Scientist: The target is SCO1/SenC from Candidatus Venteria ishoeyi: MRMINKIRTIIVLVTLFLAATAYADNNKETKPAAKTSASPKQADAQEKLQDELESAVLIGADYTPLPAFSLRDHNNQVFDNQRLMGHWSLLFFGYTHCPDVCPTELYRLNTLLETMTQQKAASLPEVVFISLDSKRDKPASLKKYTAYYHPDFVGITGEQSAIDALAHYFEVLYERVYYEGSRLVTLENDEPLPADKAKTYLINHSAWLYVINPKGKLHAVFPSPHEEDVWLSDLLRLIHSK

The starting minibinder is: METVIRIKVIKFLGRIFLVLLMQNKDFSQSYTILVDKVIETYEEDGKRYIKFLFKGKEYELSADEYEIEDL

Predicted starting complex, target first:
């Protein structure tokens, strides 16, 4: 509890530092005039939609397509690019030994889906939990973990190199860390994990939410932290705008 | 127990994000700021600094452990 309060104090200080100088520059002139000349109609529609979004960041139409990938879902079935077709998907990267952010976000995603159901949304997105931690997160353990939050959540895992390639496309930040006494040590790339840490290591990771459209393409992202009412309004705008 | 705090700068989707990662055995959080641009980075007295523009105003943060992704 005291450690959580110190961490919250640091977060509040960083937020207050940035927010207290939140300079509502009513005179937004400014940019140094970036000369842009995109396709006029599609660029205008994208800019209008982006202006209406509170948190979500739209993907440009010319962004690199999702790479081919092949993983396993929590029922040990193949989960590849084809599984993203025909419906909206929300991707979230985490791991089952995460102490705080993953449980919090999955609970909020369950609340989001329940609210969309109560509002009779025409379609619900599929929530896909992607493990960063193939050593500990296996199909059966992911099944138990995701079902705790919502029966329709899908967990996926697989070869760590395939997970790493997919995470790299999404710019997911993650690093393995472990305690040496009271010190928290960050594992550098390719360093072997000490054998006595194989069950207790943590993963320090980013917690963005990735929106995949029915064509299996990255459509938008929600940077962390997430606010539930902003998620709902932005997500409905995204789904309805097509 | 110590807390790891990382500040990462990533260029993604034609945008620049500052990502704060915080971790100890009981706590794991991620916080993101969409910045207008990075003005400069520099090192002074063994500490690394990033100066950036956010909502039209200049800010400066110091972090002992951050990386700027070169994309």

All structures and outcomes here are computed, and none is experimentally confirmed.

Is predicted binding lower or higher after the binder mutations V4L/S30M?

Colleague: Much lower. Val4 originally rests against target Leu184, while Ser30 hydrogen-bonds to target Ser224. Methionine may crowd that polar site, but the mutant cannot be placed reliably, and either mutation could be responsible.

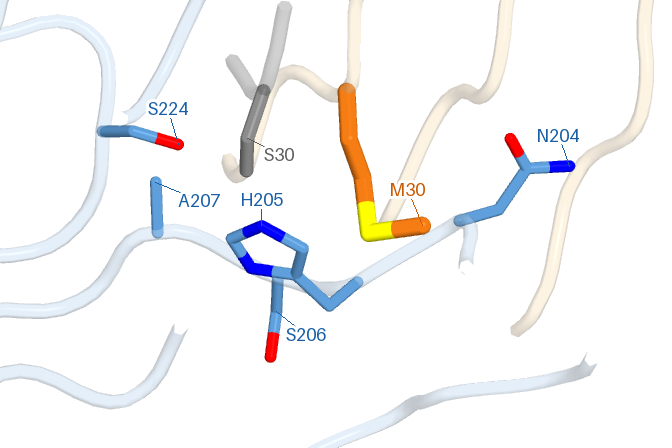
S30M near target Ser206, Ala207 and Ser224, with the old side chain gray, the new one orange and target residues blue. Throughout, dashed lines are the polar contacts of just the one model drawn; the discussion ignores those that don't recur across predictions.

Scientist: Is modelled binding gained or reduced with K8F?

Colleague: Gained, making this the working design. Both side chains contact target Leu173 from the binder's first strand, but phenylalanine probably suits that nonpolar neighbour better than charged lysine.

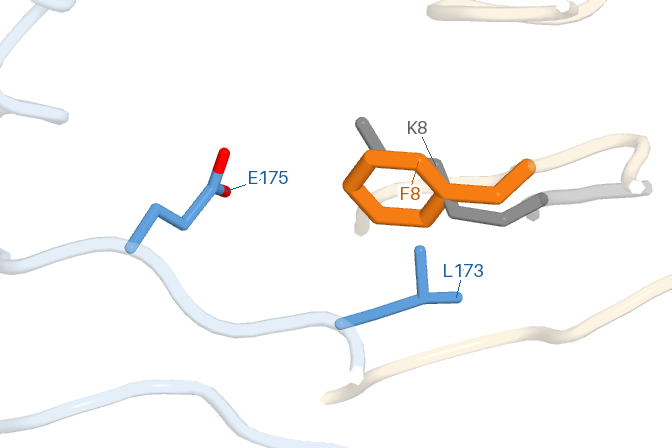
K8F beside target Leu173 and Glu175.

Scientist: Is L13K/L61V likely to harm binding?

Colleague: No, it is predicted to help, and both are kept. Loop residue 13 retains target Ile59 and trades Tyr63 and Val221 for Tyr169 and Leu218. Binder residue 61 retains target Thr9 and exchanges Leu13 for Val12. Neither mutation can take sole credit.

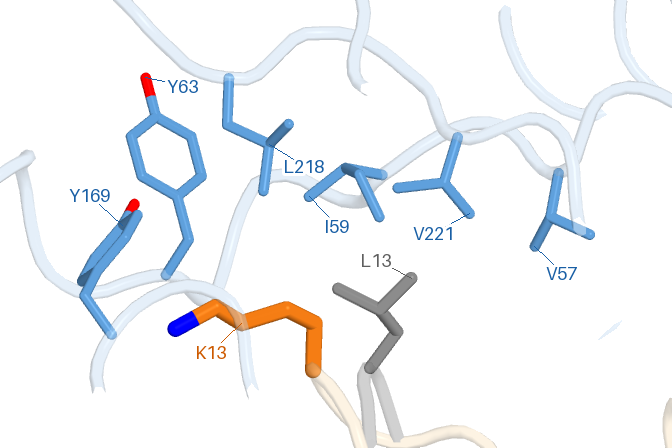
L13K among target Ile59, Tyr63, Tyr169 and Leu218.

Scientist: Does Q29R/T32S undermine what the working design does well?

Colleague: No, it keeps pace in the predictions, though it isn't adopted. In the binder's third strand, Arg29 turns a hydrogen bond with target Asp100 into a salt bridge. Ser32 preserves hydrogen bonds to target Trp208 and Ser224 but loses Pro223. The effects may cancel.

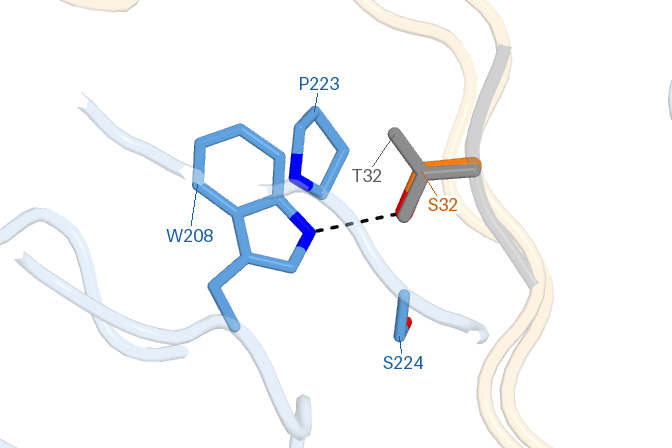
T32S with target Trp208, Pro223 and Ser224.

Scientist: Does I10V improve predicted binding, or is it a liability?

Colleague: It's a liability. Binder Ile10 touches both Leu173 and Trp208 on the target. Valine, one carbon smaller, reaches only Leu173, suggesting that this hydrophobic patch needs the extra length.

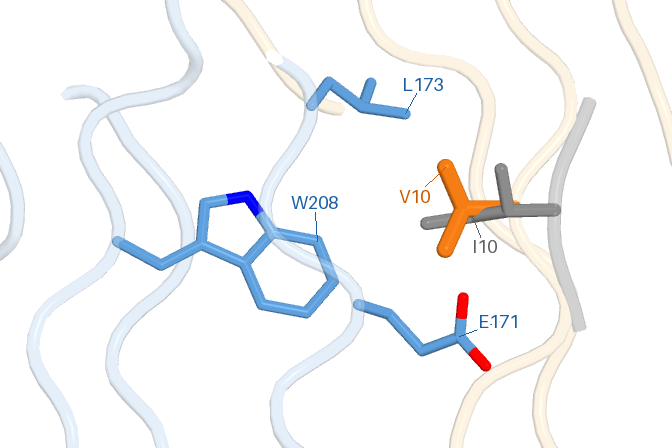
I10V near target Leu173 and Trp208.

Scientist: Is computed binding lower or higher after Q23P/Y59E?

Colleague: Far lower. Binder Gln23 lies against target Leu202 and Asn204, and binder Tyr59 against target Leu16. Neither replacement holds a stable contact, and the binder sits differently. Proline may distort its strand, while glutamate is a poor partner for leucine.

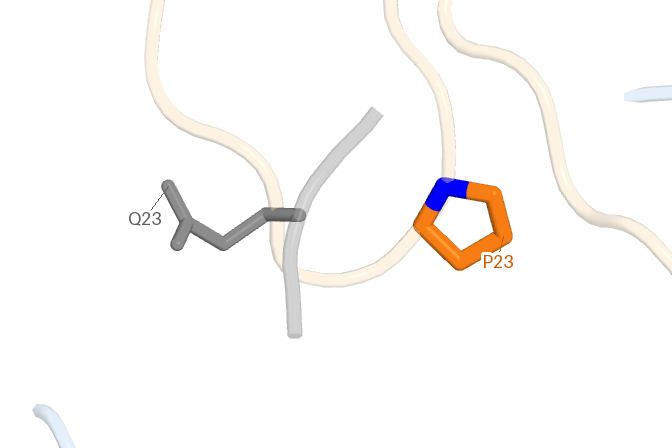
Q23P, with the old binder overlaid on the new pose and no target residue close enough to draw.

Scientist: Is predicted binding gained or reduced with E2W?

Colleague: Sharply reduced, leaving no dependable pose. Binder Glu2 hydrogen-bonds with target Tyr179, Ser182 and Leu184, largely through backbone atoms. A bulky indole may not fit that arrangement.

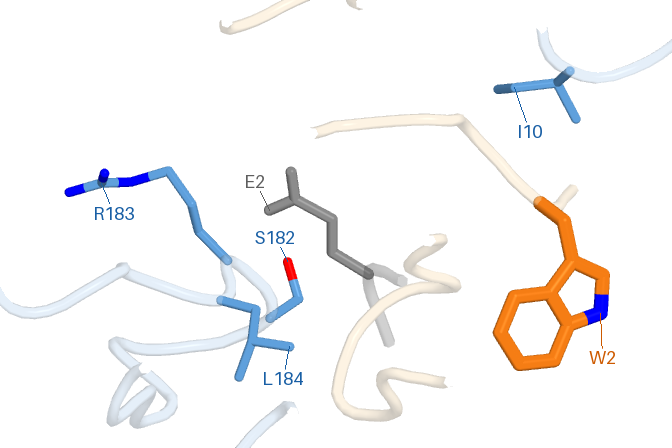
E2W overlaid on the earlier pose, near target Ser182, Arg183 and Leu184.

Scientist: Is E2A/L20A likely to be harmful?

Colleague: Yes, the predicted harm is large, and the binder's placement becomes uncertain. Alanine removes the carboxylate of binder Glu2 and shortens Leu20, which meets Ile10 and Leu13 on a target helix. Either loss could matter.

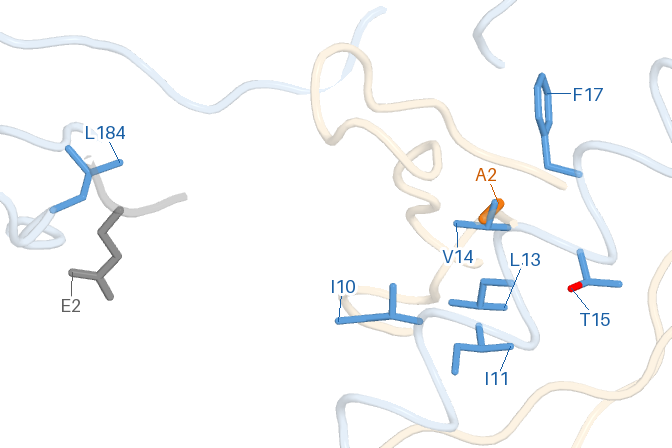
E2A overlaid on the earlier pose, with target Ile10, Leu13 and Leu184.

Scientist: Does R15F/Q29R undermine the working design?

Colleague: No, it is predicted to build on it, and both carry forward. Phe15, in the binder's second strand, keeps target Val57 and adds Pro32, Ala33 and Ala34, plausible nonpolar partners for a ring. Arg29 again pairs with target Asp100. Since Q29R/T32S is neutral, Phe15 may matter more, but no mutant isolates it.

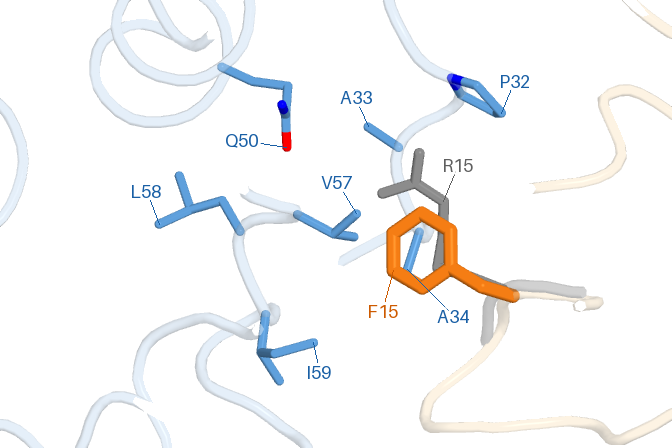
R15F beside target Pro32, Ala33, Ala34 and Val57.

Scientist: Does R6N/K47W improve modelled binding, or is it a liability?

Colleague: It's a serious liability. Binder Arg6's salt bridge to target Glu175 becomes a hydrogen bond. Trp47 leans on target Asn5, which lysine only grazes. Losing the charge pair is a plausible cause, though the added bulk could contribute.

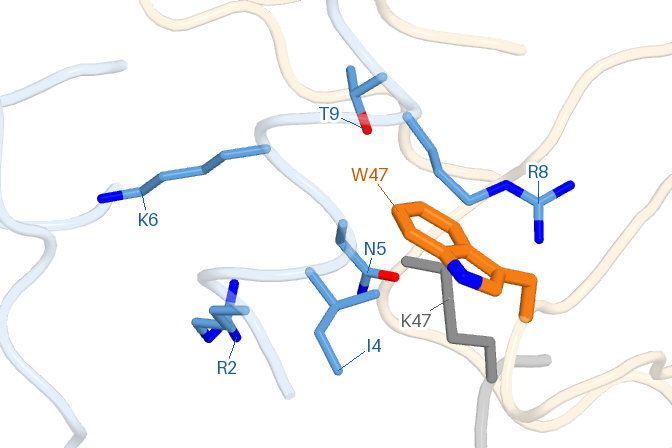
K47W near target Arg2 and Asn5.

Scientist: Is expected binding lower or higher after E2Y/K47V?

Colleague: Much lower. The binder shifts, with Tyr2 leaving the target's Tyr179 region to hydrogen-bond with Asp100, and Val47 finding no lasting partner. Binder Met1 and Val4 also lose contacts, consistent with Glu2 holding that end in place.

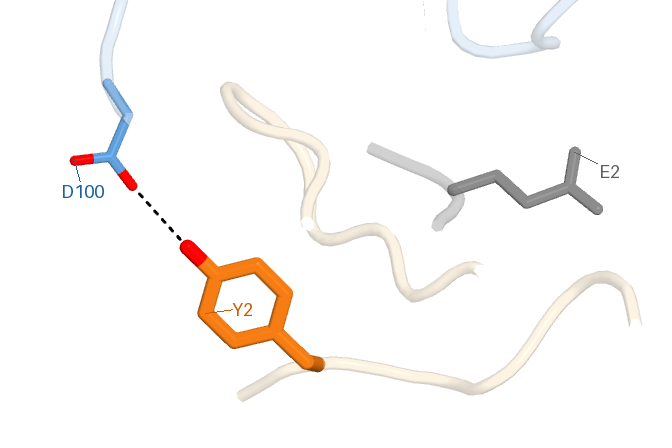
E2Y beside target Asp100, with the old binder overlaid on the new pose.

Scientist: Is computed binding gained or reduced with L21I/K57L?

Colleague: Greatly reduced, with no trustworthy pose. Binder Leu21 lies along target Asn204, His205 and Ser206, whereas Lys57 has no consistent target contact. Isoleucine branches nearer the backbone and might fit poorly, but the contacts don't settle the cause.

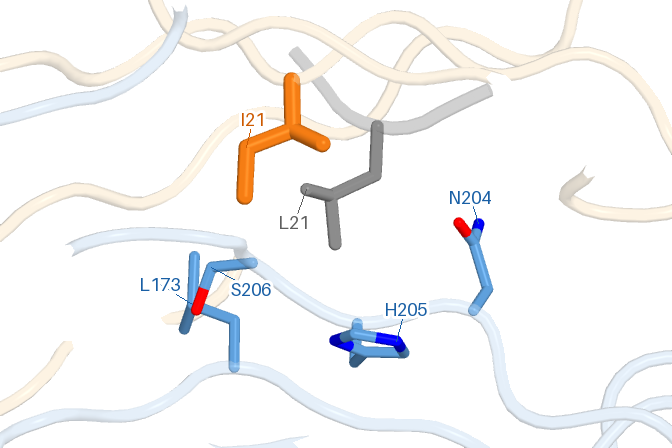
L21I overlaid on the earlier pose, near target Asn204, His205 and Ser206.

Scientist: Is G14T/I33E likely to harm binding?

Colleague: Yes, severely, according to the prediction, and no clear pose emerges. Binder Ile33 sits against target Leu16 and Phe17, an unfavorable setting for a charge. Binder Gly14 merely brushes target Tyr63, but its loop may need glycine's flexibility.

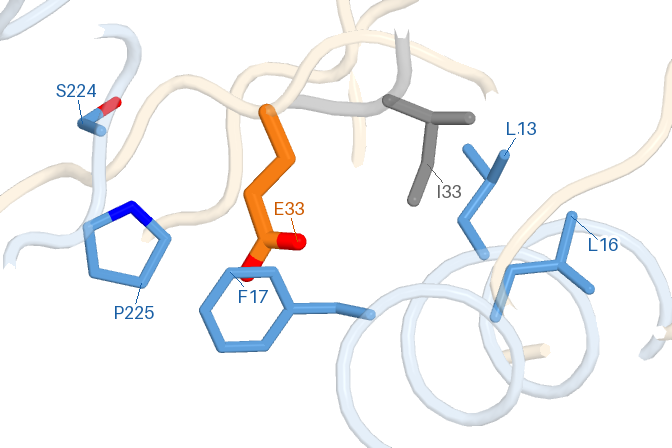
I33E overlaid on the earlier pose, beside target Leu13, Leu16 and Phe17.

Scientist: Does Q23H/F54W undermine what the working design does well?

Colleague: Yes, it is predicted to. His23 still meets target Leu202 and Asn204, and Trp54 still meets target Leu16 and Ala20. Contacts vanish elsewhere, including binder Ile5's backbone hydrogen bond to target Lys6, so the new rings may nudge the interface.

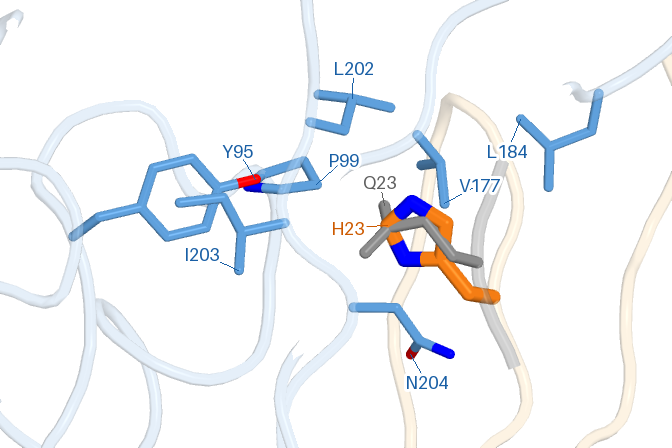
Q23H near target Leu202 and Asn204.

Scientist: Does M1P/F27H improve predicted binding, or is it a liability?

Colleague: It's a liability. Pro1 keeps target Tyr179 but loses Ser182. His27 hydrogen-bonds to target Asp100, which phenylalanine hardly reaches. However, binder Ile5 and Ser28 lose hydrogen bonds to target Lys6 and Val101, perhaps outweighing the new contacts.

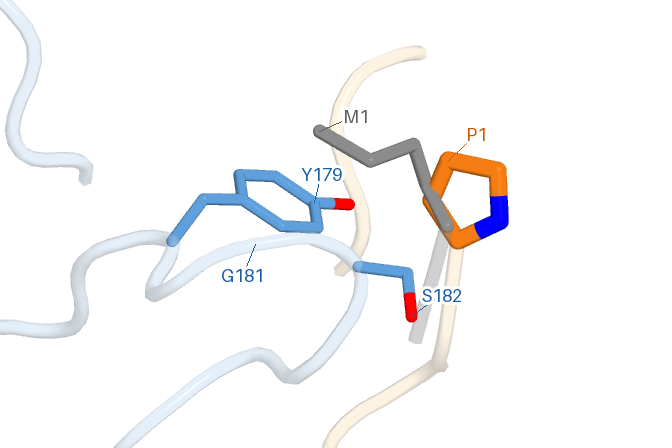
M1P with target Tyr179, Gly181 and Ser182.

Scientist: Is modelled binding lower or higher after E2D/L34F?

Colleague: Far lower. Asp2 keeps the charge but loses hydrogen bonds to target Ser182 and Leu184, while Phe34 extends its contact from target Pro32 to Thr30 and Lys31. Glutamate's length may matter, although the mutations aren't separated.

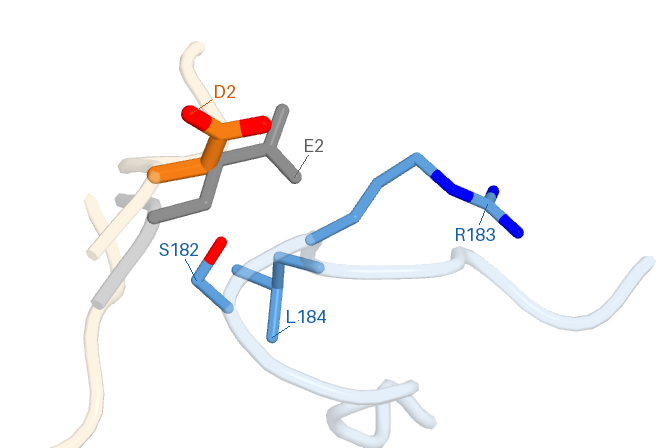
E2D beside target Ser182, Arg183 and Leu184.

Scientist: Which design is best overall?

Colleague: The one carrying K8F/L13K/R15F/Q29R/L61V, predicted to bind far better than the start: METVIRIFVIKFKGFIFLVLLMQNKDFSRSYTILVDKVIETYEEDGKRYIKFLFKGKEYEVSADEYEIEDL

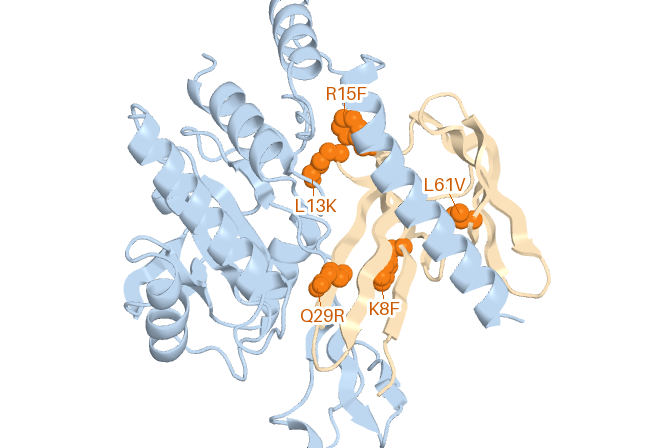
The final complex, with the target pale blue, the binder pale orange and side chains that differ from the start as orange spheres.

Scientist: What does this target want from a binder?

Colleague: The predictions most directly favor binder Phe8 against target Leu173, binder Ile10 spanning target Leu173 and Trp208, and binder Glu2 beside target Ser182 and Leu184.

Paired mutations support binder Lys13 with Val61, and an aromatic residue at 15 with Arg29 facing target Asp100. They also suggest keeping the binder's positive Arg6 opposite target Glu175, its small polar Ser30 beside target Ser224, its Leu21 and Gln23 near target Asn204, and its hydrophobic Leu20 and Ile33 along the target's N-terminal helix.

The predictions argue against replacing binder Glu2, shortening binder Ile10 or, less certainly, putting acidic side chains against that helix's nonpolar face. A new local contact may not pay if established ones disappear elsewhere.